Student: The target is a Mycobacterium SCP2 domain-containing protein, possibly just one domain of it: MTQTYPFLSEQWFGAVKDLLADGEPELPEPLRGLVVNVNVTDVGVQTTYRGCWFEPGFSDDAEAALTTTSQLAYDVMIEKNLALGVRAIATGKAKLKGDKTKMMKLRAVRPTAAQEAFEQCVREVTRL

The starting binder is a nanobody: EVQLVESGGGLVQAGGSLRLSCVASGIISDDDMMAWYRQPPGNERDWVATIWEDSTFYADSVKGRFTVSRDNAKNTLYLQMNSLEPEDTATYYCWDLLRDIWGQGTLVTVSS

Backbone model:
Amino acid sequence: MTQTYPFLSEQWFGAVKDLLADGEPELPEPLRGLVVNVNVTDVGVQTTYRGCWFEPGFSDDAEAALTTTSQLAYDVMIEKNLALGVRAIATGKAKLKGDKTKMMKLRAVRPTAAQEAFEQCVREVTRL
Amino acid sequence: EVQLVESGGGLVQAGGSLRLSCVASGIISDDDMMAWYRQPPGNERDWVATIWEDSTFYADSVKGRFTVSRDNAKNTLYLQMNSLEPEDTATYYCWDLLRDIWGQGTLVTVSS
Repeated sequence: MTQTYPFLSEQWFGAVKDLLADGEPELPEPLRGLVVNVNVTDVGVQTTYRGCWFEPGFSDDAEAALTTTSQLAYDVMIEKNLALGVRAIATGKAKLKGDKTKMMKLRAVRPTAAQEAFEQCVREVTRL
Repeated sequence: EVQLVESGGGLVQAGGSLRLSCVASGIISDDDMMAWYRQPPGNERDWVATIWEDSTFYADSVKGRFTVSRDNAKNTLYLQMNSLEPEDTATYYCWDLLRDIWGQGTLVTVSS
């Protein structure tokens, strides 16, 4: 049984880091080197998304910034419900700044098998 | 610079229909996220509908009555409004989200 950790907790970031230590997944070219700062307002968490994983804190190198809630971030980025993500941006429930066109086009990028496997591992260690 | 111009607003009786148009001065494509918002008198702008690529999204209050579409050959976004109610009275705005460009608005008044 895989132990789970609260989404965006210190323990959860630690679990994600441990998964990365087994090897970074090979990502499709548009995701390589991606840096997006994510401000999760309801829980007061700042994090950096790097195409397939999260790190605590913001990066000075981010090319985009997302402001969202923990439930939206979970549904879209962990459970991969991309339609909810598009609706959130479209209705203003989430805010995207920076290179908006590039960010919205990432939705059409096919994930690699390695990316899907990694994302599934993250999902298995994540709880609300 | 791209500009958006709405038209098709007017006075209509409850239960009636109107079709709004939003003409872009530049090329629009499926990659553009285009939306309709409305501002009822004395209120804030409310989201109505969005179209992006093959996907459409609707506010619950208009679902089943309104249809957003576009004709890329004419650089035009449409809002078909059926079964209009007095609560639909508002100035309707077209928005290109990715370019962050708004039109000037077109007034729709629905009388009982």

Where do they meet?

Tutor: On a mostly helical patch: target V86, R87, I89, A90 and T91, plus K100 through R107. Numbering runs sequentially along each chain, without an antibody scheme. Every structure and outcome here is computed, not measured. Each mutant is compared with the reference, the best design so far.

Student: Binder F57, in CDR2, rests against target V86 and R87. Is F57W better, worse or a tie?

Tutor: Far better, by prediction, and it becomes the reference. W57 also reaches A90 and T91. The larger ring probably covers more helix, outweighing a lost salt bridge between binder D31 and target K105.

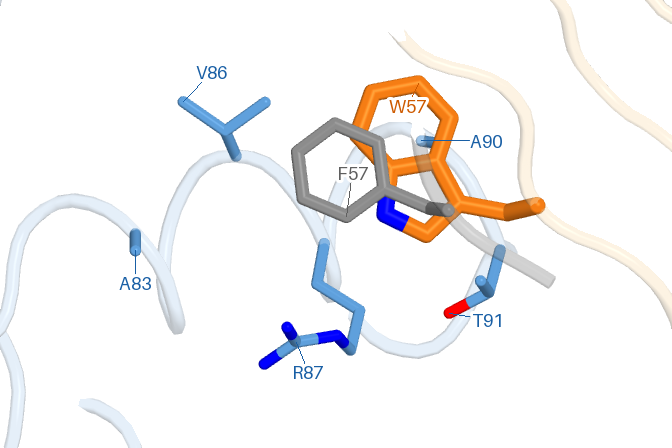
F57W beside target V86, R87, A90 and T91, with the old side chain gray, the new orange and target residues blue. Here and below, any dashes link polar atoms that lie close in one sampled model; the text follows the consensus of the predictions, so the two can differ.

Student: Binder T50, in CDR2, touches target A90 and hydrogen-bonds to its backbone. Should T50V go into affinity maturation?

Tutor: No; predicted binding falls sharply, and no reliable pose emerges. Valine is similar in size but has no hydroxyl, so that hydrogen bond probably matters.

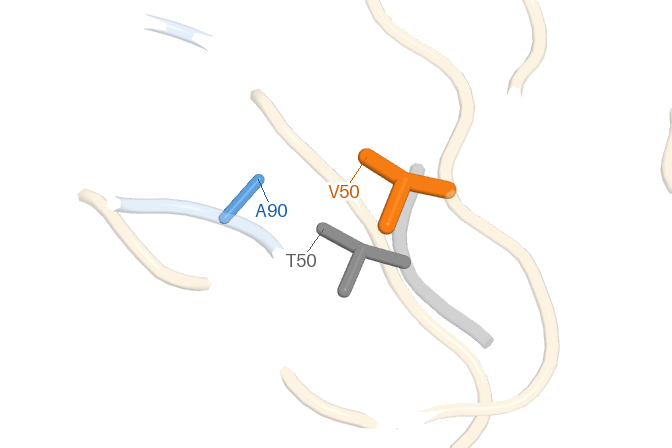
T50V beside target A90.

Student: Binder L97, in CDR3, touches target I89, and its backbone hydrogen-bonds to K100. How does L97R rank?

Tutor: Below the reference in predicted binding. R97 keeps both contacts and adds a hydrogen bond to I89's backbone, so the contacts don't explain it. Positive charge near K100 may be unwelcome.

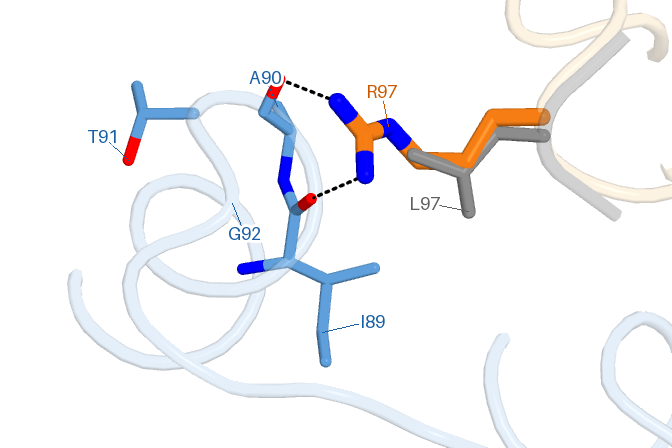
L97R beside target I89, A90, T91 and G92.

Student: What about W57M/L97E, replacing the ring over target V86, R87, A90 and T91 and the leucine against I89?

Tutor: Predicted to be far worse, with no dependable pose. Losing the broad ring or putting a charge beside I89 could each be responsible.

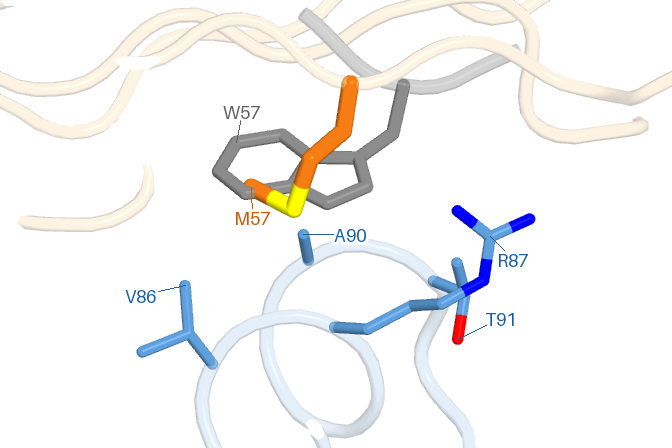
W57M, from W57M/L97E, beside target V86, R87, A90 and T91.

Student: Binder W52, in CDR2, lies against target V86, M104 and R107. Is W52Y worth keeping?

Tutor: Yes; it is predicted to boost binding and becomes the reference. Y52 retains V86 and M104, while binder M33 gains contact with target I89. The smaller ring may let the surfaces settle closer.

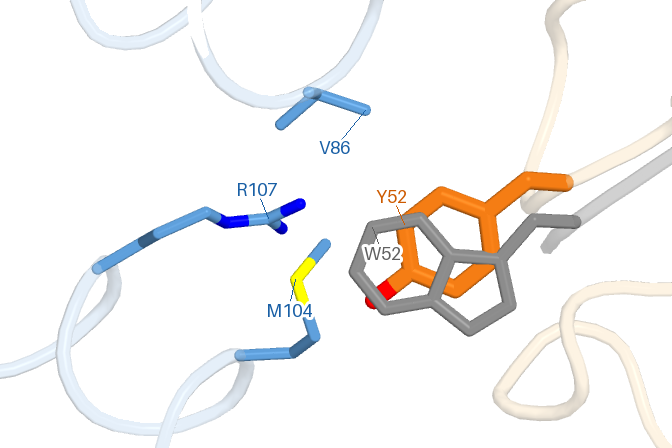
W52Y beside target V86, M104 and R107.

Student: Where does Y52D/W57Y rank? It changes both rings flanking target V86.

Tutor: Far below the reference in the modelling, without a credible pose. Both positions lose nonpolar surface, though this mutant cannot apportion the blame.

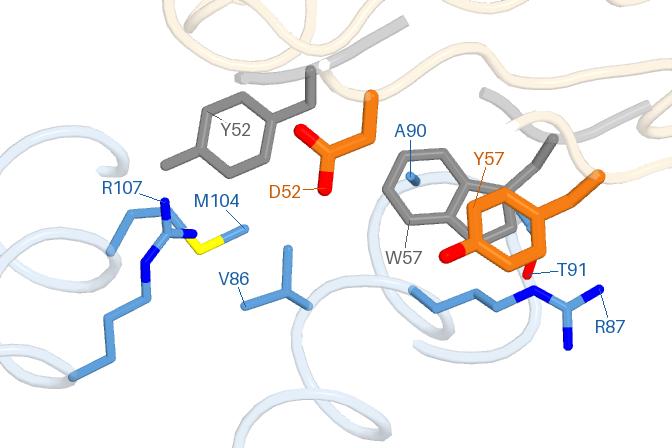
Y52D/W57Y beside target V86, R87, A90, T91, M104 and R107.

Student: How would you label Y52H, at the tyrosine touching target V86 and M104?

Tutor: Far worse, as computed. H52 only grazes V86, M104 and R107. Histidine is probably too small and polar for this surface.

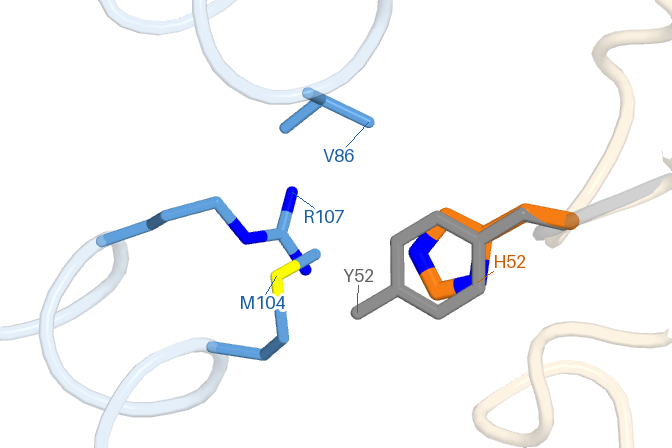
Y52H beside target V86, M104 and R107.

Student: Should Y52D alone advance, swapping that same ring for an acid?

Tutor: No; it is expected to weaken binding greatly, and the pose becomes uncertain. Despite nearby R107, the target's V86 and M104 seem to need nonpolar cover. This replacement could by itself account for the Y52D/W57Y result.

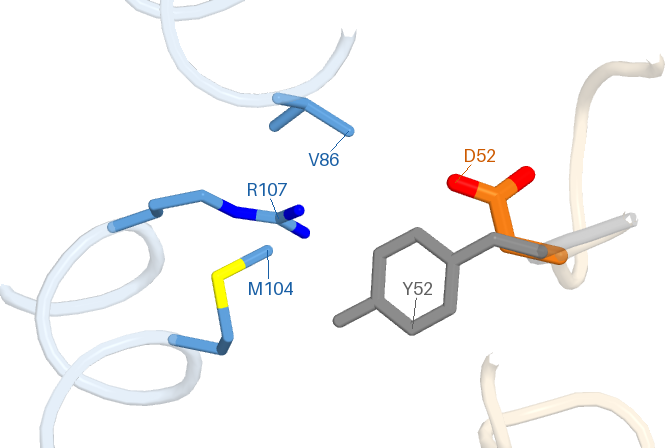
Y52D laid onto the earlier design's pose, beside target V86, M104 and R107.

Student: Binder E53, in CDR2, forms a salt bridge with target R107, and W57 spans V86 to T91. How does E53R/W57Y compare?

Tutor: It is predicted to rank below the reference. R53 puts a positive charge beside R107, and Y57 keeps R87, A90 and T91 but loses V86. Either could hurt.

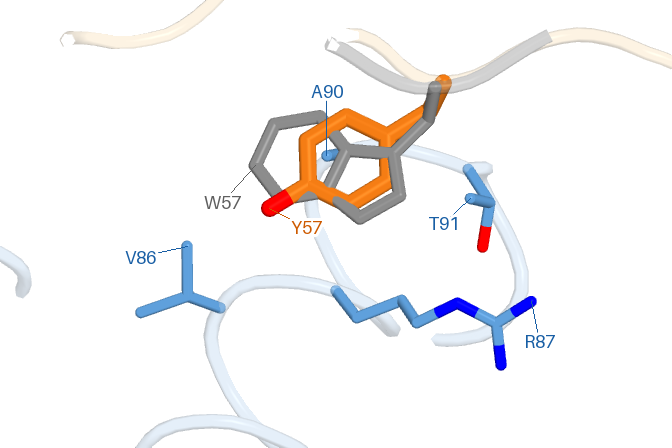
W57Y, from E53R/W57Y, beside target V86, R87, A90 and T91.

Student: Binder L98, in CDR3, leans on target K100 and M104. What is the verdict on L98S?

Tutor: Worse, by prediction. S98 makes only glancing contact with K100 and T101. Serine is probably too short to cover methionine or lysine's hydrocarbon stem.

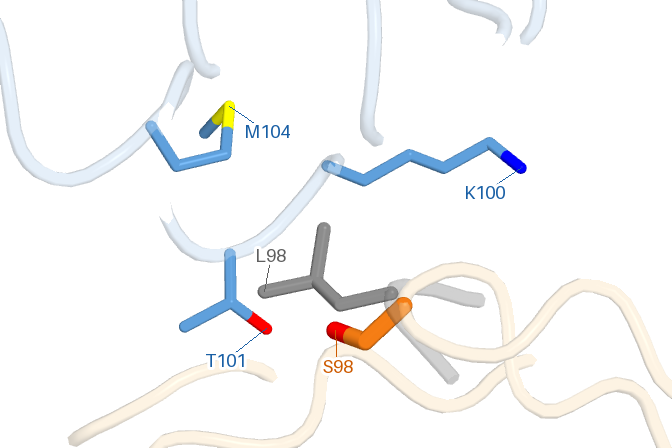
L98S beside target K100, T101 and M104.

Student: Binder M33, in CDR1, touches target I89 and A90. Would you advance M33Y/L98Q, which also replaces the leucine against K100 and M104?

Tutor: No; modelled binding drops steeply, with no trustworthy pose. Tyrosine may crowd the helix, or glutamine may be too polar.

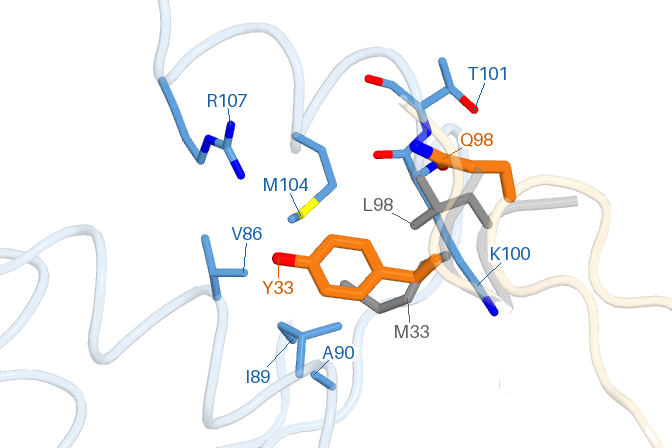
M33Y/L98Q laid onto the earlier design's pose, beside target I89, A90, K100 and M104.

Student: Where does M33F/Y52W stand, changing the contacts with target I89 and A90 and with V86 and M104?

Tutor: Far below the reference in the prediction, with no convincing placement. Earlier designs accommodate W52, so I suspect the rigid F33, though it is not tested alone.

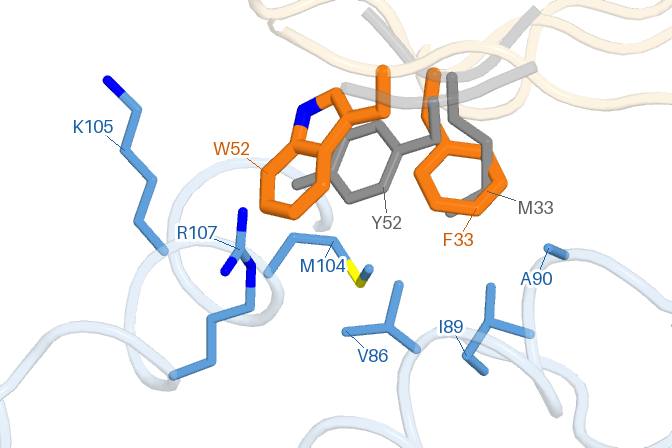
M33F/Y52W beside target V86, I89, A90, M104 and R107.

Student: How about W57F/L98D, at the ring spanning target V86 to T91 and the leucine against K100 and M104?

Tutor: Computed as far worse, and the pose is unresolved. It undoes the favorable F57W, and aspartate probably covers M104 poorly; their shares are unknown.

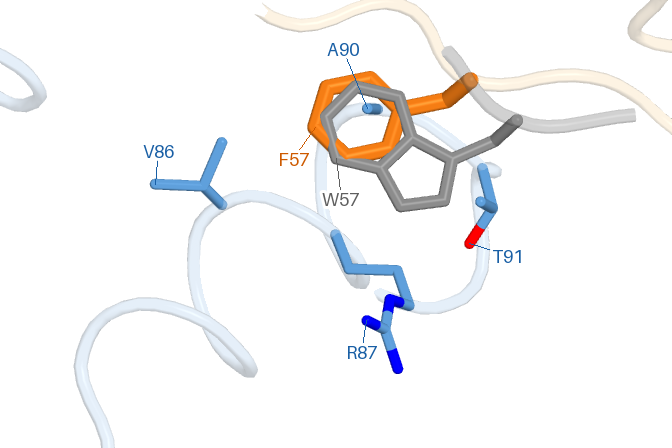
W57F, from W57F/L98D, beside target V86, R87, A90 and T91.

Student: Should L97N/L98I go forward? Those leucines touch target I89, K100 and M104.

Tutor: Yes; predicted binding improves, making this the reference. N97 gives up I89 but adds a side-chain hydrogen bond to K100 alongside the backbone one. I98 sits against K100 and T101. The pair may hold K100 more snugly, but neither earns the credit alone.

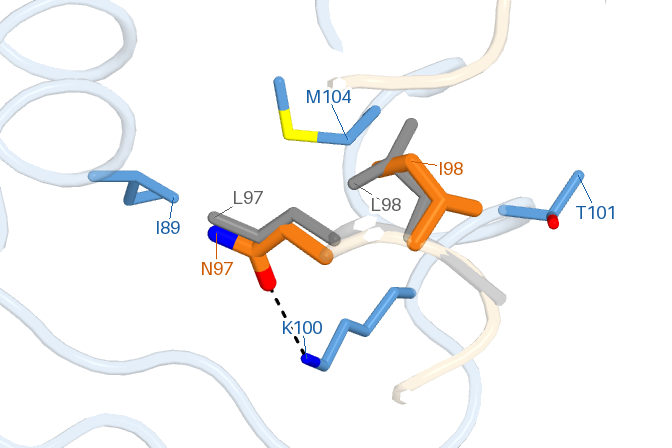
L97N/L98I beside target I89, K100, T101 and M104.

Student: How does N97V rank, given the asparagine's two hydrogen bonds to target K100?

Tutor: Below the reference in expected binding. V97 keeps only the backbone bond, suggesting that asparagine's amide contributes.

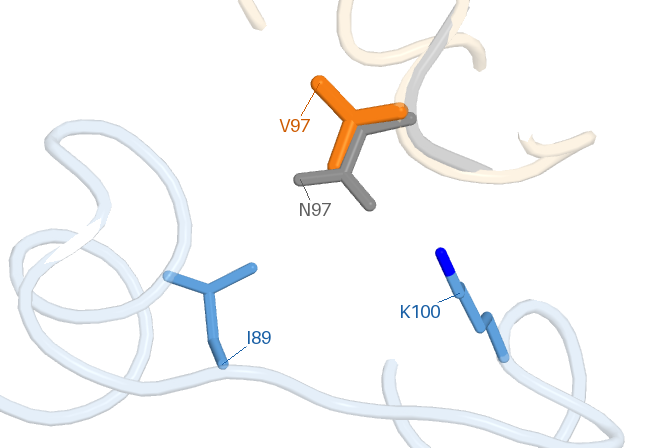
N97V beside target I89 and K100.

Student: How would you tag M33Y/I98Q? The methionine meets target I89 and A90, the isoleucine K100 and T101.

Tutor: Far worse in the prediction, with no settled pose. This echoes M33Y/L98Q, and again bulk at 33 and polarity at 98 cannot be separated.

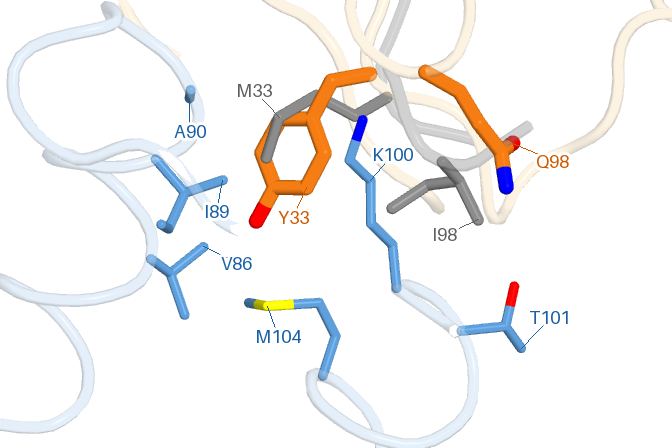
M33Y/I98Q beside target I89, A90, K100 and T101.

Student: Does W57I merit a place, replacing the ring against target V86, R87, A90 and T91?

Tutor: No; it is predicted to undermine binding severely. I57 touches only R87. Being hydrophobic seems insufficient without tryptophan's broad, flat face.

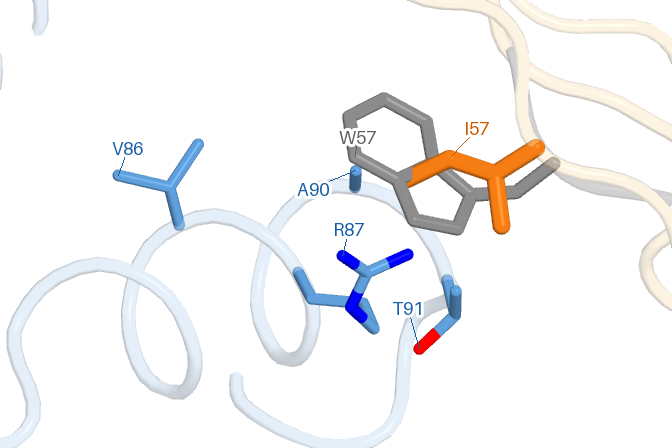
W57I beside target V86, R87, A90 and T91.

Student: Which design is best overall?

Tutor: The one carrying W52Y/F57W/L97N/L98I: EVQLVESGGGLVQAGGSLRLSCVASGIISDDDMMAWYRQPPGNERDWVATIYEDSTWYADSVKGRFTVSRDNAKNTLYLQMNSLEPEDTATYYCWDNIRDIWGQGTLVTVSS

Its predicted binding is far better than the starting nanobody's, and its interface is modelled with confidence.

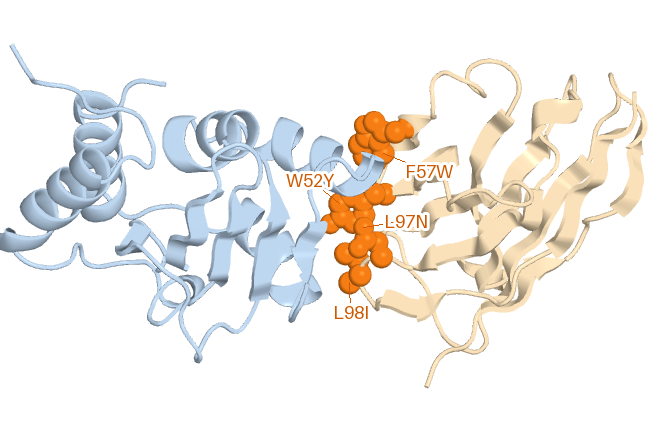
The final complex, with the target pale blue, the binder pale orange and the changed side chains as orange spheres.

Student: So what does this target want from a binder?

Tutor: The predictions favor broad cover of its V86–T91 stretch, with tryptophan at binder position 57. Around target A90, they favor T50, whose hydroxyl bonds to the backbone. Framework W47 does likewise and touches T91, though it is never varied. Flexible M33 lies against I89 and A90.

At binder position 52 they favor tyrosine, which covers target V86 and M104 and, in the final model, hydrogen-bonds to R107. Neighboring E53 pairs with that arginine. At target K100, they favor a neutral hydrogen-bonding N97 beside a branched, nonpolar I98.

They argue against smaller side chains at 57, histidine or aspartate at 52, valine at 50, arginine or valine at 97, and serine at 98. Rings at 33, arginine at 53, glutamate at 97, and glutamine or aspartate at 98 also look risky, but that evidence comes only from paired replacements.